Reshaping a minibinder against an Rrf2 family regulator

The target is an Rrf2 family transcriptional regulator from Glycomyces, possibly a single domain of it: MQVSARGEYAVRIALTLAAEHPRTISASTLASAQGLPRKFAEVILGDLRRAHLVASARGVEGGYRLARGPERISVGEVLRAVDGPLAEVRGRRPEETSYEGAAVNLPRLWVAARAAVRSVLDEVSLEQAASGEFPVRVAELTDEEGAWAPR

The starting design is an 80-residue minibinder: SKLTADDMREILEFMKKEGLDEDDMKDLVLEYGKQNGYLSDDVDKDEFDDDVIDKAFPDDPELRKEFKEYRKEQRKKNGQ

Predicted starting complex, target first:
Amino acid sequence: MQVSARGEYAVRIALTLAAEHPRTISASTLASAQGLPRKFAEVILGDLRRAHLVASARGVEGGYRLARGPERISVGEVLRAVDGPLAEVRGRRPEETSYEGAAVNLPRLWVAARAAVRSVLDEVSLEQAASGEFPVRVAELTDEEGAWAPR
Amino acid sequence: SKLTADDMREILEFMKKEGLDEDDMKDLVLEYGKQNGYLSDDVDKDEFDDDVIDKAFPDDPELRKEFKEYRKEQRKKNGQ
Repeated sequence: MQVSARGEYAVRIALTLAAEHPRTISASTLASAQGLPRKFAEVILGDLRRAHLVASARGVEGGYRLARGPERISVGEVLRAVDGPLAEVRGRRPEETSYEGAAVNLPRLWVAARAAVRSVLDEVSLEQAASGEFPVRVAELTDEEGAWAPR
Repeated sequence: SKLTADDMREILEFMKKEGLDEDDMKDLVLEYGKQNGYLSDDVDKDEFDDDVIDKAFPDDPELRKEFKEYRKEQRKKNGQ
């Protein structure tokens, strides 16, 4: 799995909103905080709004806030809002792959790999990611021998 | 508010500075083209080529040229 630049910035924007929740923040302020062009930030905010993760406000204090509490939005939801389904295989969902011969069991392997990704990304809320108080599962994974070693 | 051609110039400059890849470029060109009615909502990244860039920027030959050059440079870097 590879997180796109839009995905990375989407999570950073969502964490900024989580830290200030329930206060609204303008697109200009969010863009400045991330070093983005304002319109690039607005593209990302549009994706998040269409996925019902942020709400916009009009008027004098126009801006954005999370659509619900940061404890009720996962990092996985934010990434899907921008990049689509997690852990796709050449643009296909794992359960939609099909193979012949020796490779016939690969779809089951791909489904298991996606489940592992979801077990982290869908189980970490924006609140947890912003505070650094991750679920114990994340600590266990990062404490495993070789977890930080490049490959 | 819709992305404008001037917005896309600013975004392209940012992409060059940060070294964003071809997939990020495709997402932005598709968003611009769809918002402005130059591209069908059915066009996706798997169908992306230089013809998509031409259609997305019908009134701006310089942007067409610059996005094609960026795509070429990013494909070259990713091929190494």

Nothing here is measured in a lab; every structure and every outcome is a computed prediction.

The site joins two stretches of the target. One helix supplies Ala5, Arg6 and Tyr9, while a loop bearing Leu36 and Pro37 leads into another helix with Lys39, Phe40 and Val43. The surface is largely nonpolar, with positive charges at Arg6 and Lys39. The binder meets it with its first two helices and the loop preceding each. Every round makes one or more replacements in the current lead, the best design so far.

Round 1. Following Glu18Lys, the complex is predicted to show impaired binding. Glu18, in the binder's first helix, only grazes target Tyr9, and the variant cannot be placed on the target with confidence. So slight a contact does not explain the loss, though a new positive charge may be unwelcome near a site that already carries some. The starting design remains the current lead.

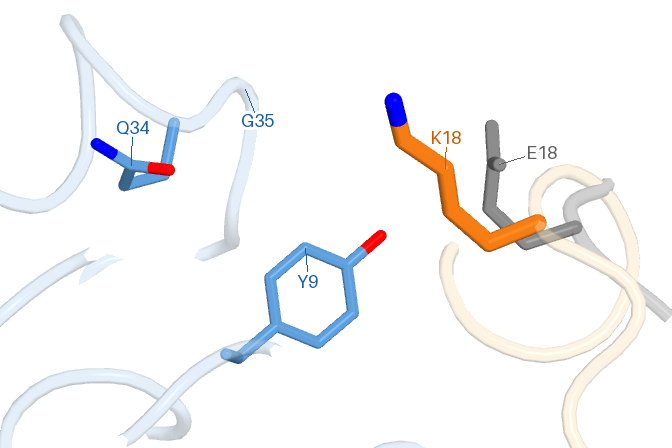
Glu18Lys laid onto the earlier pose near target Tyr9, Gln34 and Gly35, with the old side chain gray, the new one orange and target residues blue. These views use one predicted model apiece and draw its polar contacts as dashes; the text goes by what most predictions agree on, which may be fewer bonds.

Round 2. Ser1Gly/Lys2Gln/Phe14Leu makes for a far worse predicted binder and is dropped. In the binder's opening loop, Ser1 hydrogen-bonds to target Lys39 and Lys2 brushes the same residue. Phe14, in the first helix, nestles among target Tyr9, Leu36, Pro37 and Phe40. The variant has no reliable placement. Leucine may fill that nonpolar cluster less well than an aromatic ring, but the three replacements cannot be judged separately.

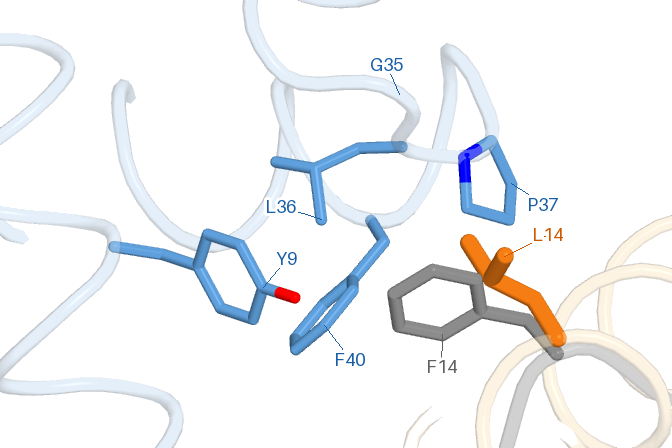
Phe14Leu laid onto the earlier pose among target Tyr9, Leu36, Pro37 and Phe40.

Round 3. Once Glu10Asp is introduced, the modelled interaction weakens. Glu10, in the binder's first helix, rests against target Pro37, which aspartate, one carbon shorter, scarcely reaches. Binder Leu3 and Ile11 also lose their packing against target Lys39, as does binder Asp27 against target Arg6, although binder Glu31 gains a salt bridge to Arg6. Since the charge is the same, length seems to matter here. Glu10 stays.

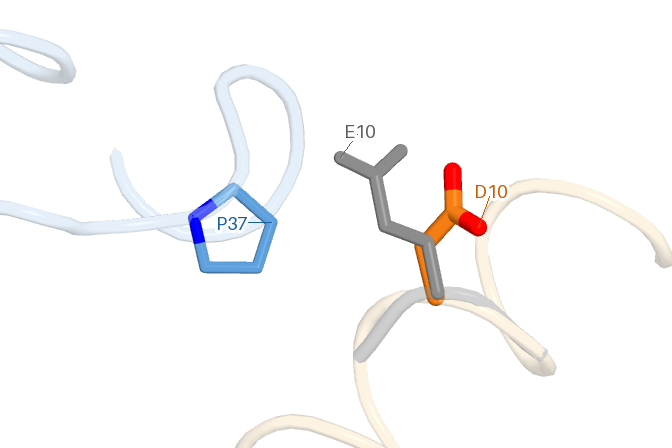
Glu10Asp beside target Pro37.

Round 4. Carrying Ile11Met, the binder is expected to attach less firmly. Ile11 projects from the first helix against target Lys39 and Phe40, and with methionine no trustworthy arrangement of the complex emerges. Both side chains are nonpolar, so the compact, branched shape of isoleucine may fit better than a longer, more flexible chain. Ile11 is kept.

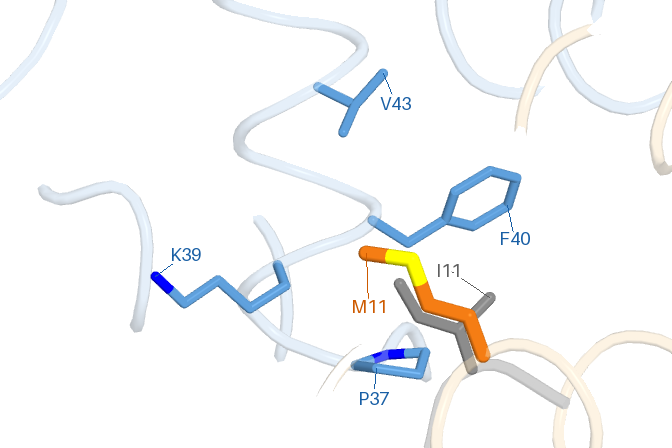
Ile11Met with target Pro37, Lys39, Phe40 and Val43.

Round 5. If the binder takes on Asp7Lys, its engagement with the target is predicted to be severely impaired. Asp7, in the first helix, lies against target Lys39, and the variant's position on the target is uncertain. A lysine here would put two positive charges side by side, making repulsion a plausible cause. The current lead is unchanged.

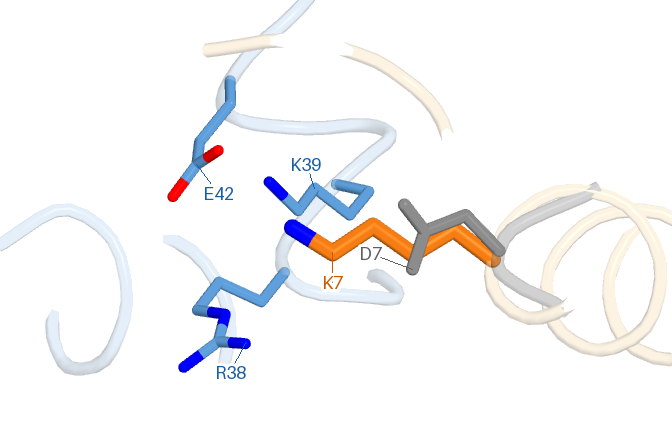
Asp7Lys laid onto the earlier pose near target Arg38, Lys39 and Glu42.

Round 6. Following Asp7Trp/Ile11Leu/Phe14Ile, the complex shows about the same predicted binding. The binder sits differently, however, and all three first-helix positions change partners. Trp7 meets target Ala5, Glu8 and Tyr9 instead of Lys39. Leu11 meets target Tyr9 and Leu36 instead of Lys39 and Phe40, and Ile14 leaves the nonpolar cluster for target Arg6. A similar outcome can thus conceal a different interface, and it says little about how these side chains suit the original one. The variant is not carried forward.

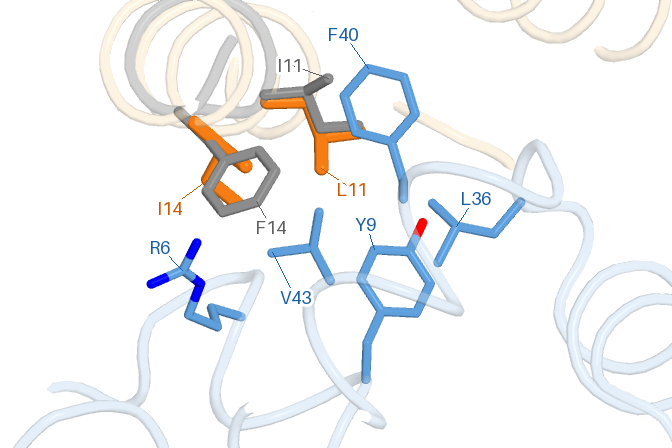
Phe14Ile and Ile11Leu, with the old binder laid onto the new pose, near target Arg6, Tyr9, Leu36, Phe40 and Val43.

Round 7. Against the target, Glu31Ile makes for a far better predicted binder. Glu31, in the binder's second helix, touches target Val43 and forms a salt bridge with Arg50, but it also lies near the target's negatively charged Asp47. Isoleucine keeps the Val43 contact and adds packing against target Arg6, whose long side chain offers nonpolar surface as well as charge. That packing, perhaps with relief from repulsion, appears to outweigh losing both the salt bridge and binder Ile11's contact with target Lys39. This variant becomes the current lead.

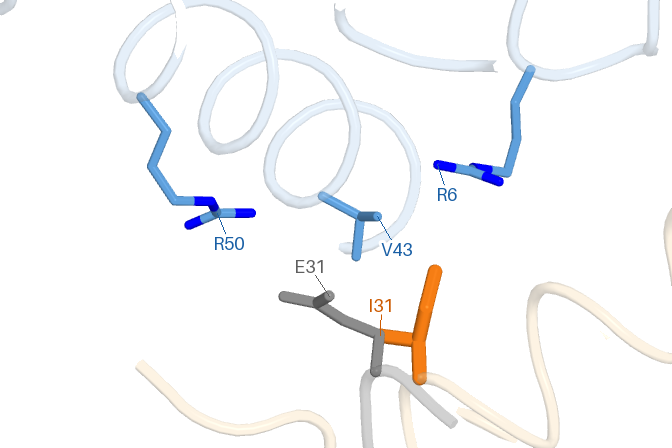
Glu31Ile with target Arg6, Val43 and Arg50.

Round 8. Once Asp21Ser/Tyr38Leu/Glu66Leu is introduced, the computed interaction strengthens. Asp21, in the loop between the binder's first two helices, hydrogen-bonds to target Gln2, whereas serine makes no lasting contact. Binder positions 38, in a loop, and 66, in the fourth helix, have no consistent contact with the target before or after. The contacts do not explain the gain, and no single replacement can take the credit. All three enter the current lead.

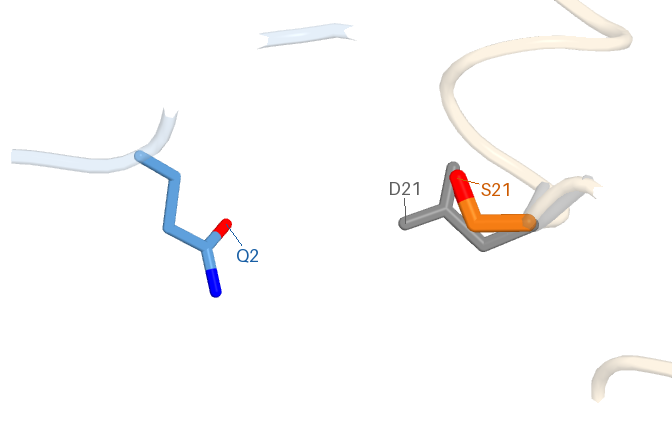
Asp21Ser beside target Gln2.

Round 9. Carrying Asp24His, the binder is predicted to attach far less firmly. Asp24, in the second helix, sits against target Ala5 and hydrogen-bonds to its backbone. With histidine, the binder finds no convincing position. A small carboxylate is well suited to backbone NH groups near the start of a helix, and a bulkier, mostly neutral ring probably cannot stand in for it. Asp24 stays.

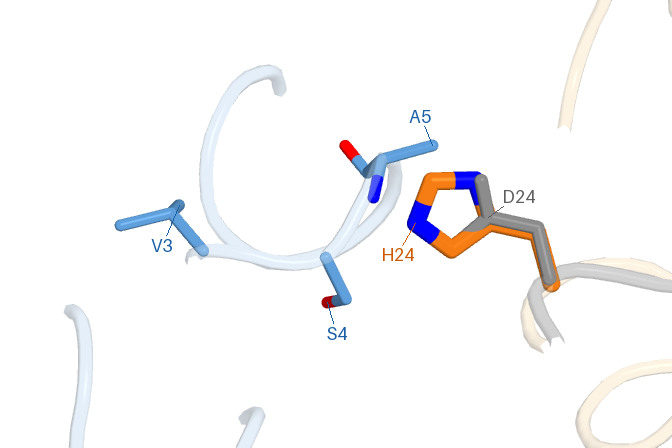
Asp24His laid onto the earlier pose near target Val3, Ser4 and Ala5.

Round 10. If the binder takes on Asp7Gly/Glu10Lys/Asp27Ala, its modelled engagement is greatly impaired. In the current lead, Asp7 and Glu10 lie against target Lys39 and Pro37 respectively, while Asp27, in the second helix, presses against target Arg6 and forms a salt bridge with it. All three contacts dwindle to a light touch. Removing three acids and adding a base probably suits this positively charged site poorly, though the share of each replacement is unknown. None is retained.

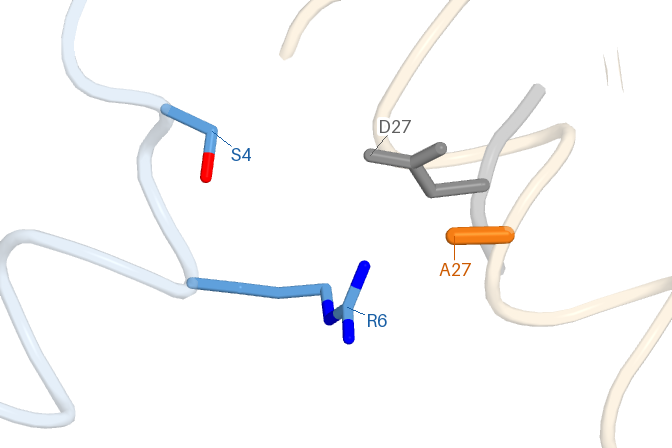
Asp27Ala with target Ser4 and Arg6.

Round 11. Following Glu18Tyr, the complex shows much poorer predicted binding. Where binder Glu18 skims target Tyr9, tyrosine settles against target Val43, with the binder in a different pose. The new contact may come at the expense of the established interface. Glu18 stays, having fared better than both lysine and tyrosine despite its marginal contact.

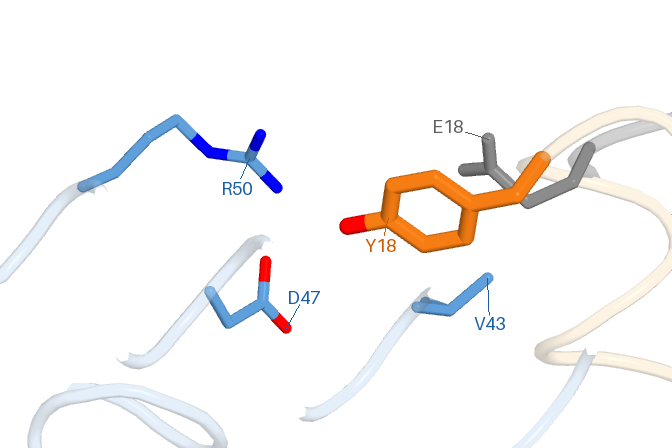
Glu18Tyr, with the old binder laid onto the new pose, near target Val43, Asp47 and Arg50.

Round 12. Leu3Phe makes for a better predicted binder. In the opening loop, leucine and phenylalanine both lie against target Lys39 and Val43, and binder Ser1 now gains a backbone hydrogen bond to Lys39. The broader ring may cover the valine and the lysine's carbon chain more fully and help seat the loop. Phe3 joins the current lead.

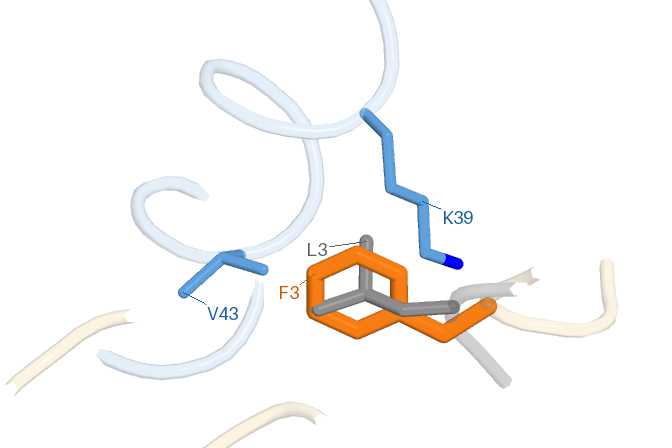
Leu3Phe with target Lys39 and Val43.

Round 13. Once Asp27Asn is introduced, the predicted interaction weakens. Asparagine still rests against target Arg6, but the salt bridge is gone, and binder Ile31 loses its packing against the same arginine. Because aspartate and asparagine are nearly the same size, this points to the charge, which may also hold Arg6 where Ile31 can reach it. Asp27 is kept.

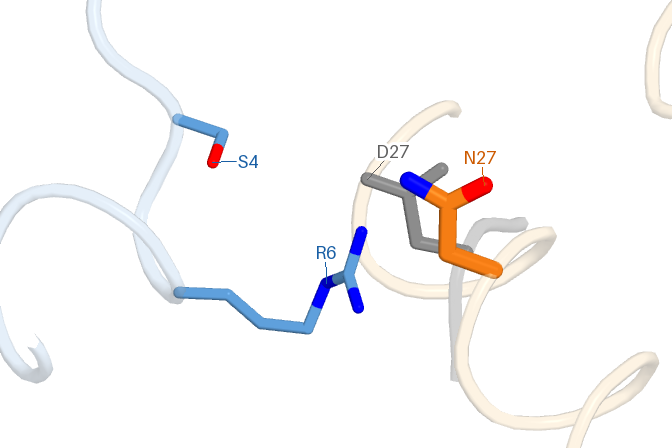
Asp27Asn with target Ser4 and Arg6.

Round 14. Carrying Phe3Met/Ala5Leu/Ile31Glu, the binder is expected to attach much less firmly. Met3 keeps the contacts with target Lys39 and Val43, and the binder's own position 5, in the first helix, makes no stable contact either way. Glu31 still meets target Val43 but gives up the packing against Arg6. Elsewhere, binder Ile11 loses target Phe40, while binder Ser1 gains a hydrogen bond to Lys39. Round 7 makes the return to glutamate a likely contributor, though it is not isolated here. The current lead stands.

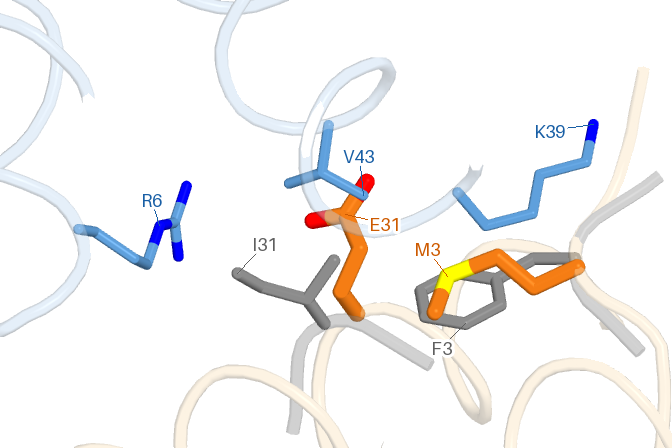
Phe3Met and Ile31Glu with target Arg6, Lys39 and Val43.

Round 15. If the binder takes on Phe14Ile, its engagement is predicted to fall sharply. Phe14 spans target Tyr9, Leu36, Pro37 and Phe40, and with isoleucine the complex has no dependable arrangement. This pose seems to need the broad ring. That reading fits the leucine variant of round 2, and also round 6, where isoleucine is tolerated alongside other replacements in a different pose. Phe14 stays.

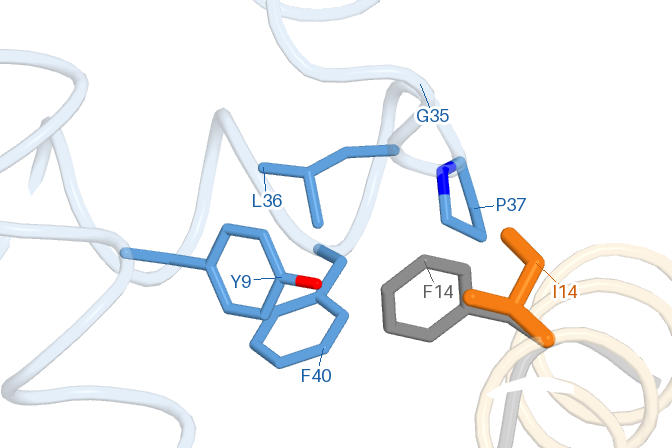
Phe14Ile laid onto the earlier pose among target Tyr9, Leu36, Pro37 and Phe40.

Round 16. Following Lys2Arg, the complex shows essentially unchanged predicted binding. Either side chain only brushes target Lys39 from the binder's opening loop, so exchanging one long, positive residue for another probably alters little. Lys2 is retained.

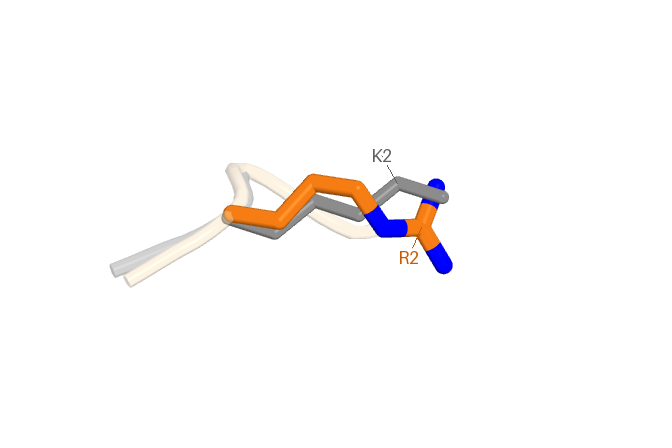
Lys2Arg, with no target residue close enough to be drawn.

The best design overall comes from round 12 and carries Leu3Phe/Asp21Ser/Glu31Ile/Tyr38Leu/Glu66Leu. It is predicted to bind far better than the starting design, and its interface is modelled with confidence.

Its sequence is: SKFTADDMREILEFMKKEGLSEDDMKDLVLIYGKQNGLLSDDVDKDEFDDDVIDKAFPDDPELRKLFKEYRKEQRKKNGQ

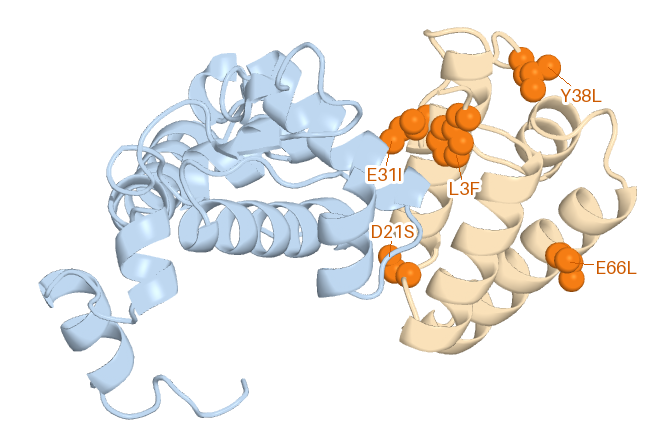
The whole final complex, with the target pale blue, the binder pale orange and the side chains that differ from the start as orange spheres.

Against this target, the predictions favor a nonpolar binder face with well-fitted shapes. Binder Phe14 covers target Tyr9, Leu36, Pro37 and Phe40, with Ile11 beside it on target Pro37 and Phe40. Phenylalanine is preferred at binder position 3, over target Lys39 and Val43, and isoleucine at position 31, against target Arg6 and Val43. Binder Leu20 and Leu28 add contacts with target Ala5 and Phe40 respectively, though neither is varied.

Around that face, the predictions favor acidic binder residues: Asp27 for the salt bridge with target Arg6, Asp24 for the backbone of target Ala5, Asp7 beside target Lys39, and Glu10 with the length to reach target Pro37. Binder Glu18 and the Ser21/Leu38/Leu66 combination are also favored, for reasons the contacts leave open. The predictions argue against lysine at binder position 7 or 18, tyrosine at 18, methionine at 11, a smaller aliphatic side chain at 14 in this pose, histidine at 24, loss of the charge at 27, and glutamate at 31.